Biochemist: The target is dTDP-4-dehydrorhamnose 3,5-epimerase from Chromatiaceae.

Target sequence: MTIGAKDAPSVSCDFNRIVKDPIQGVQIKEVKHIVTRNSLTTEVIRSDWGLDTGNIEQALLVRLRVGTISGWHCHRHQTDHIFCLLGAMRLVLFDGRDDSPTRNRLMELFLSDSRPTLVVIPTGVWHGVQNLWHQETMFMNFFNRVYEHDDPDEWRLPLENDTIPYRFPTR

Starting minibinder: NEEEIAALKAQLKEIQWQLFNMLEEQPDDLDEPLDAALAALDVIRSRAGDHQEVRQMIQMLKDLVEEIRESMEERRQ

A model of the two together, with the target as the first chain:
């Protein structure tokens, strides 16, 4: 008989974060790292968090080099779920959707391993990321569909452009 | 020593968390908290000596303080 011991009930360690001038459809779920004797455990994404994005079909691990900015990216069918694993990053969102009640809104979000947070980015919302750490920043992006190499769901704009009224700070 | 450096890094991450909140919330009056953050960074700098990583973290946080001040000045106009 190898029944083992069943864990006792526990409480979820997540909450929705309220931000200034939210873009419709962007969801921000903050969590906590759970410290144990041998580990630091973090729930990154759960199906019971009310994320109306369907199944997660693909996950990417991205390593941003020091001083880098990646953007601007936009998707027509793919919803992004970004979580900073290690380091610190700026995530900037711009609502370019023609029929959105928050059209032309811009959000700046700051993610780090000290602020474990999942950010859900709906289709049609432009996004860019900047490494704010003194080393590589690592983040995951979970997609609700696989990347189609023959017909990528990826639109781009230059970092400086006439559509998005934002310039990433540089030093 | 290793334990002291870890404690200094934890303090720097707490300051980072506070600065990120300021950047996201954009309150109008941040002079006192920013001065407190800079004072705390100076104390950590003096305790860290020549530790390269801690000094790099301090510089990044000072850059964030400057970014917050510039954002605040723009909003005041």
């Amino acid at each position: 008989m190898t029944i083992g011991a069943k864990d006792a009930p526990s409480v979820s360690c997540d909450f929705n974060r309220i931000v200034k001038d939210p873009i419709q459809g962007v969801q921000i779920k903050e969590v906590k790292h759970i410290v144990t004797r041998n580990s630091l455990t973090t729930e990154v994404i759960r199906s019971d968090w009310g994320l109306d994005t369907g199944n997660i079909e693909q996950a990417l691990l991205v390593r941003l080099r020091v001083g880098t900015i990646s953007g601007w990216h936009c998707h027509r069918h793919q919803t992004d779920h970004i979580f900073c694993l290690l380091g610190a990053m700026r995530l900037v969102l711009f609502d370019g959707r023609d029929d959105s009640p928050t059209r032309n809104r811009l959000m700046e979000l700051f993610l780090s391993d000290s602020r474990p947070t999942l950010v859900v980015i709906p289709t049609g919302v432009w996004h860019g990321v900047q490494n704010l750490w003194h080393q590589e920043t690592m983040f995951m992006n979970f997609f609700n569909r696989v990347y189609e190499h023959d017909d990528p769901d990826e639109w781009r704009l230059p970092l400086e452009n006439d559509t998005i009224p934002y310039r990433f700070p540089t030093r | 020593n290793e334990e002291e450096i870890a404690a200094l890094k934890a303090q720097l991450k707490e300051i980072q968390w506070q600065l990120f909140n300021m950047l996201e919330e954009q309150p109008d009056d941040l002079d006192e908290p920013l001065d407190a953050a800079l004072a705390a960074l100076d104390v950590i700098r003096s305790r860290a000596g020549d530790h390269q990583e801690v000094r790099q973290m301090i510089q990044m946080l000072k850059d964030l303080v400057e970014e917050i001040r510039e954002s605040m000045e723009e909003r005041r106009q």

Structural biologist: All structures and binding outcomes here are computed predictions, not measurements.

Biochemist: Are the binder mutations K13S and E67K favourable for binding?

Structural biologist: No, they are predicted to be very unfavourable, leaving no reliable pose. In the parent sequence, K13 pairs with target D113 and touches W133, while E67 pairs with target R90. Serine is short and uncharged, and lysine would face a like charge, so either could be responsible.

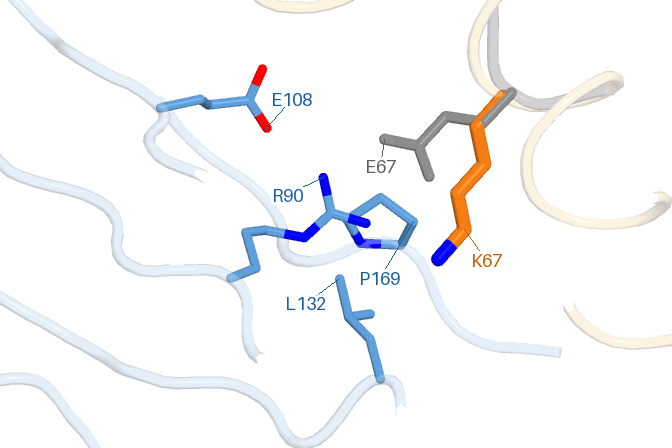
E67K near target R90, E108 and P169, with the old side chain gray, the new one orange and target residues blue. These views use one predicted model apiece and draw its polar contacts as dashes; the text follows the consensus of the predictions, so the two can differ.

Biochemist: How does E24Y affect the thermodynamic favourability of binding?

Structural biologist: It drops sharply in the prediction, with no dependable placement. Binder E24 forms salt bridges with target R17 and R115, lies against L109 and F110, and hydrogen-bonds to the F110 backbone. A bulky, neutral tyrosine probably cannot replace that carboxylate.

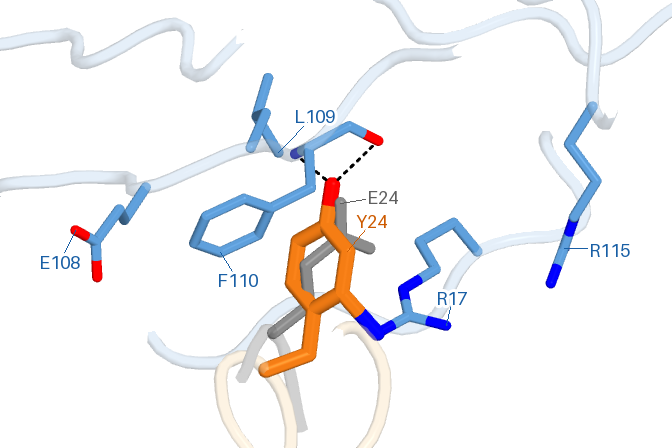
E24Y beside target R17, F110 and R115.

Biochemist: What do E24I and E25A do to the strength of the complex?

Structural biologist: They greatly weaken the modelled complex, and its arrangement becomes uncertain. Binder E25 only grazes target K20, so I suspect E24I, which offers the arginines no charge, though the mutations aren't separated.

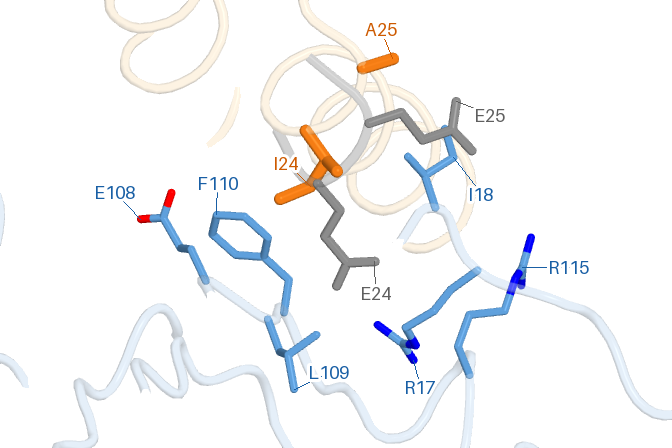
E24I and E25A with target R17, F110 and R115.

Biochemist: Is E24A with E67D a favourable change?

Structural biologist: No, predicted binding is far worse, without a trustworthy pose. Alanine removes the acid at binder position 24. Aspartate keeps the charge at 67 but may fall short of target R90.

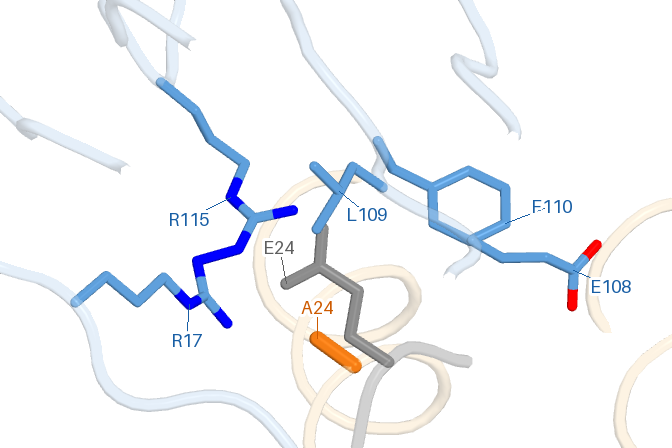
E24A near target R17, F110 and R115.

Biochemist: How does favourability respond to N21H and E24L?

Structural biologist: It is computed to fall steeply, and no clear binding mode emerges. Binder N21 hydrogen-bonds to target R115, which histidine might not manage, and leucine cannot reproduce E24's polar contacts.

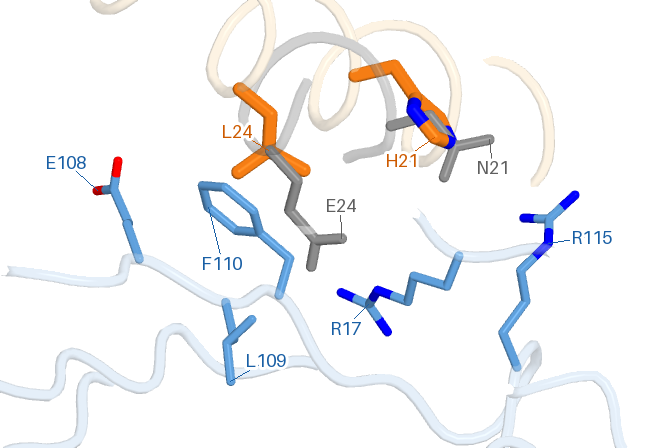
N21H and E24L beside target R17, F110 and R115.

Biochemist: What does F20D do to the complex?

Structural biologist: It weakens it severely in the prediction, leaving the pose unresolved. Binder F20 nestles among target A88, F110, R115 and L132. Despite the arginine, this patch is largely nonpolar and probably suits a ring better than a small, charged group.

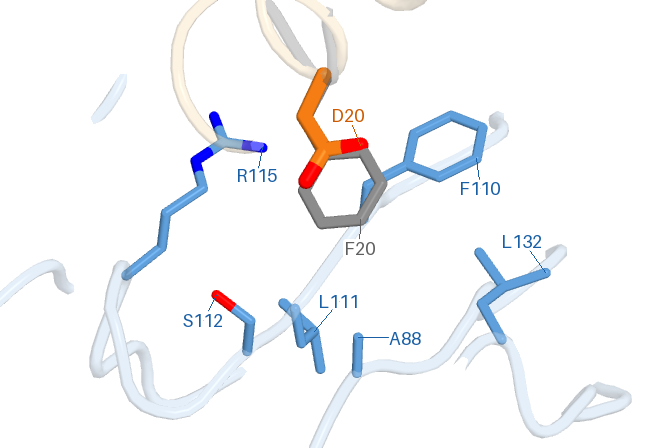
F20D among target A88, F110, R115 and L132.

Biochemist: Would F20R with E53T be favourable?

Structural biologist: No, the pair is predicted to be highly unfavourable, with no convincing pose. Arginine again puts charge in the nonpolar patch, now beside target R115. Threonine may also lose binder E53's hydrogen bond to target H134, so the blame could be shared.

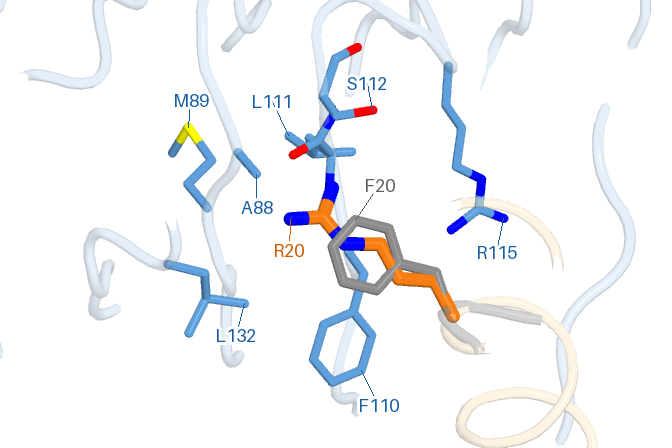
F20R among target A88, F110, R115 and L132.

Biochemist: How is favourability affected by K9W and M60I?

Structural biologist: It goes up in the prediction, and this becomes the parent sequence. Binder K9 has no stable target contact, whereas W9 rests against H134. I60 keeps methionine's contacts with target W133 and H134 but loses L132.

Elsewhere, binder Q16 now touches target W133, and E53's hydrogen bond moves from H134 to Q135. Binder Q56 leaves H134, and K13 loses its salt bridge to D113. Better nonpolar packing around the target's rings may explain the gain, but neither mutation can be credited alone.

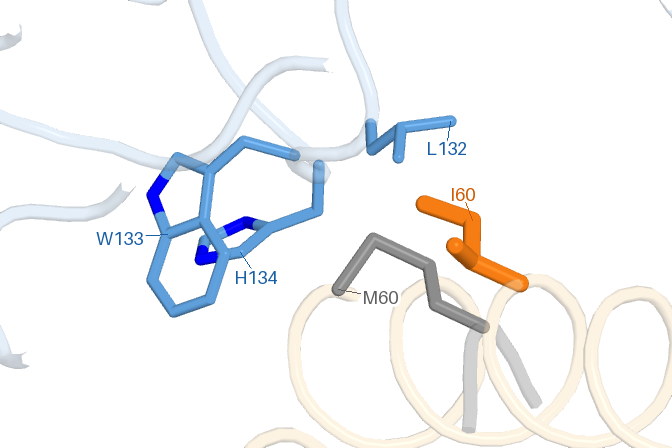
M60I beside target L132, W133 and H134.

Biochemist: What does Q26D do to the strength of the complex?

Structural biologist: It is predicted to weaken it greatly, with no settled pose. Binder Q26 sits in a loop and makes no consistent target contact, so the contacts don't explain this.

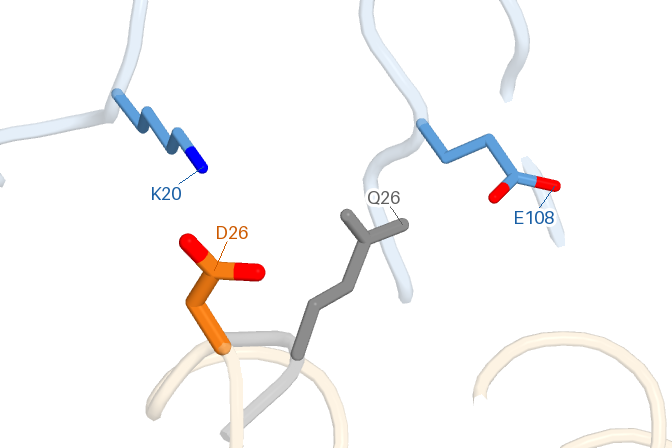
Q26D with target K20 and E108.

Biochemist: Are K13L and L23I favourable?

Structural biologist: No, modelled binding is much poorer and the placement unreliable. Binder K13 lies against target W133, and L23 against F110. Leucine removes a charge near target D113, and isoleucine's branching could spoil the fit on F110, but either explanation is tentative.

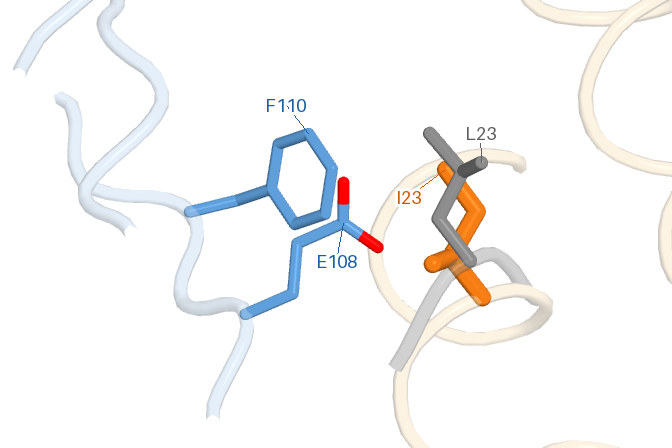
L23I beside target E108 and F110.

Biochemist: What happens to favourability with M57Q and L64D?

Structural biologist: Its computed value falls a long way, and no pose is credible. Binder M57 contacts target W133 and H134, while L64 only brushes R90. Adding polarity at both positions might disturb the interface or the binder's own helix packing.

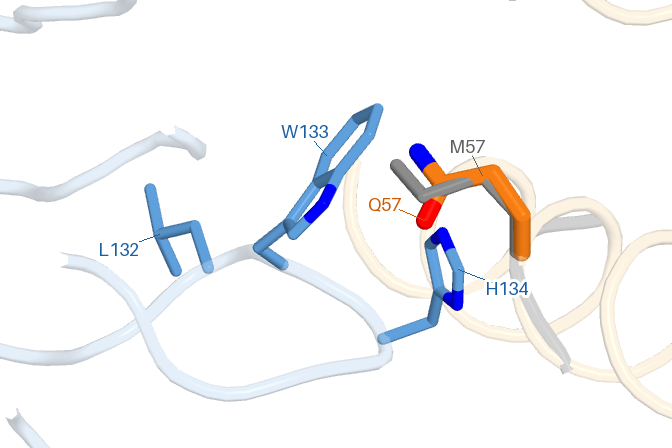
M57Q near target L132, W133 and H134.

Biochemist: What do N21H and E24G do to the complex?

Structural biologist: They weaken it drastically in the prediction, leaving no firm pose. Binder N21 now hardly reaches target R115, but E24 still bridges to R17 and R115. Glycine removes that side chain and tends to destabilise helices, making it the likelier cause.

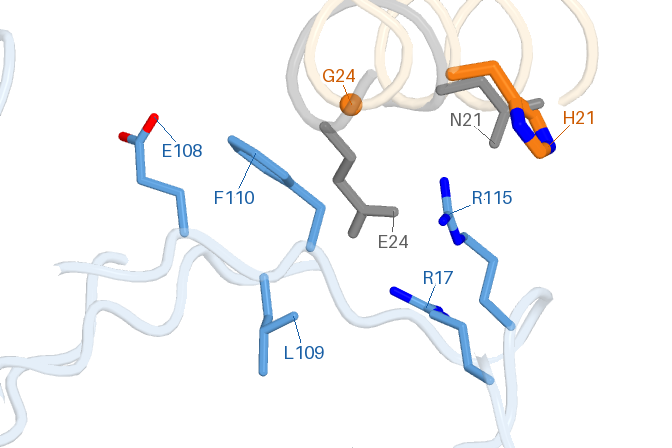
N21H and E24G near target R17, F110 and R115.

Biochemist: Is W17V a favourable change?

Structural biologist: Yes, it is predicted to be favourable, and it joins the parent sequence. Tryptophan and valine at binder position 17 both lie against target R115. The large ring appears unnecessary, though the contacts don't show why valine does better.

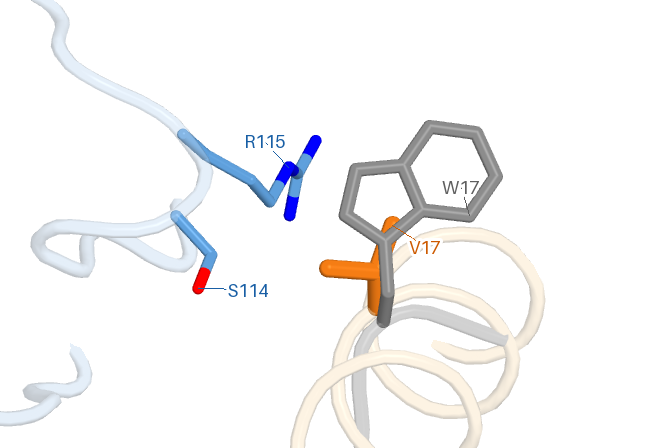
W17V beside target S114 and R115.

Biochemist: How do K13R and E24K affect favourability?

Structural biologist: It declines sharply in the prediction, and the binder docks differently. Binder R13 keeps lysine's contact with target W133 and pairs with D113. K24, however, abandons target R17, F110 and R115 for S39 and L40. Repulsion from the arginines plausibly drives the shift.

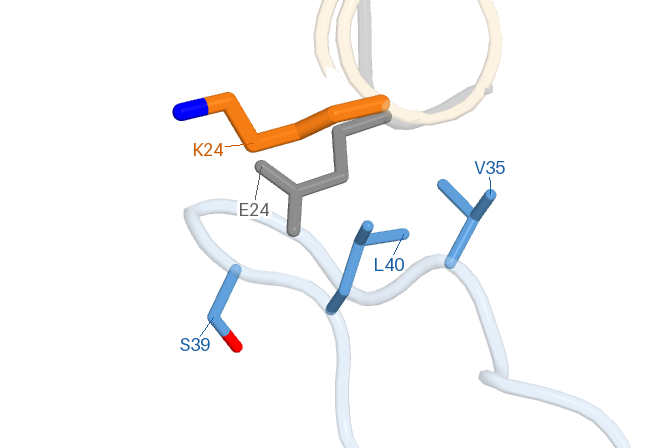
E24K with target V35, S39 and L40, the old binder laid onto the new pose.

Biochemist: What does M57A do to the strength of the complex?

Structural biologist: Nothing notable is predicted, so the parent sequence stays. Alanine keeps contact with target H134 but not W133. Binder Q16 gains a hydrogen bond to target S112, while K13 leaves W133 and D63 loses a salt bridge to R171. Methionine's length seems dispensable.

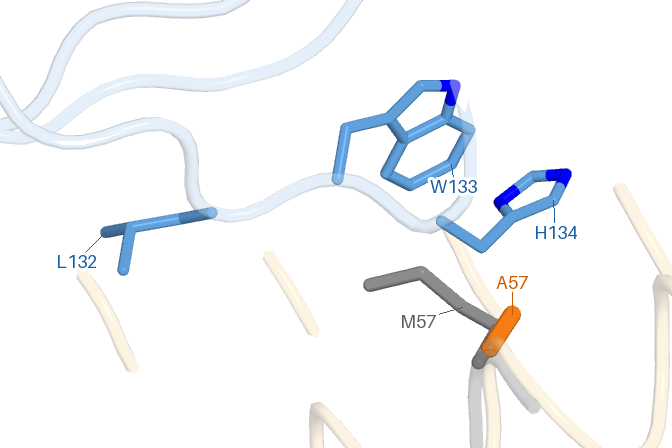
M57A near target L132, W133 and H134.

Biochemist: Is N21D together with M57A favourable?

Structural biologist: Yes, predicted binding improves, and both mutations are kept. Where binder N21 scarcely meets target R115, D21 forms a salt bridge. A57 touches target W133 but not H134, binder Q16 hydrogen-bonds to S112, and V17 gains contact with S114. Since M57A alone is about neutral, the new acid probably supplies the gain.

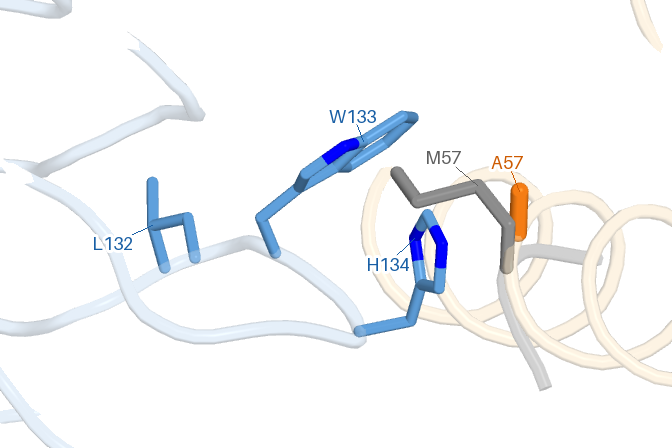
M57A beside target L132, W133 and H134, in the variant that also carries N21D.

Biochemist: Which design comes out best overall?

Structural biologist: That one, carrying K9W, W17V, N21D, M57A and M60I. It is predicted to bind far better than the start, with a confidently modelled interface.

Its sequence: NEEEIAALWAQLKEIQVQLFDMLEEQPDDLDEPLDAALAALDVIRSRAGDHQEVRQAIQILKDLVEEIRESMEERRQ

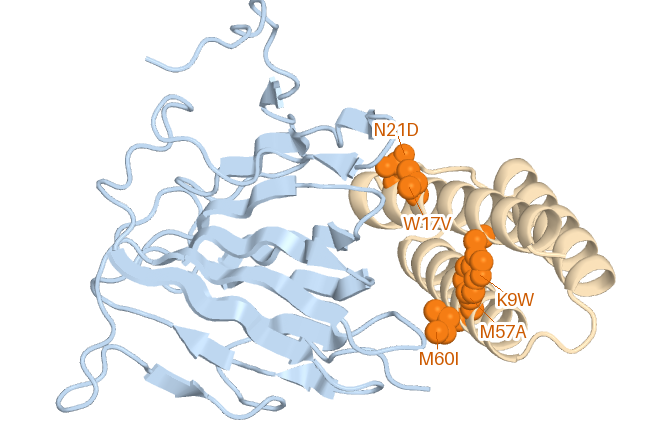
The final complex, target pale blue and binder pale orange, with side chains that differ from the start as orange spheres.

Biochemist: So what does this target want from a binder?

Structural biologist: On the binder's first helix, the predictions favour acids facing the target's arginines: E24 for R17, R115 and the F110 backbone, and D21 for R115. Beside them, they favour nonpolar packing, with F20 in the patch around target F110 and L132, and L23 on F110. Valine is enough at binder position 17, and K13 pairs with target D113 again in the final design.

Target W133 and H134 suit nonpolar partners, here W9 and, on the third helix, I60 and a small A57. That helix also presents D63 to target R171 and E67 to R90, although their individual worth is untested.

The predictions argue against replacing binder E24, putting charge at position 20, or placing aspartate at loop position 26. Changes at 13, 23, 64 and 67 also fare poorly, but only alongside other mutations, so those warnings are less certain.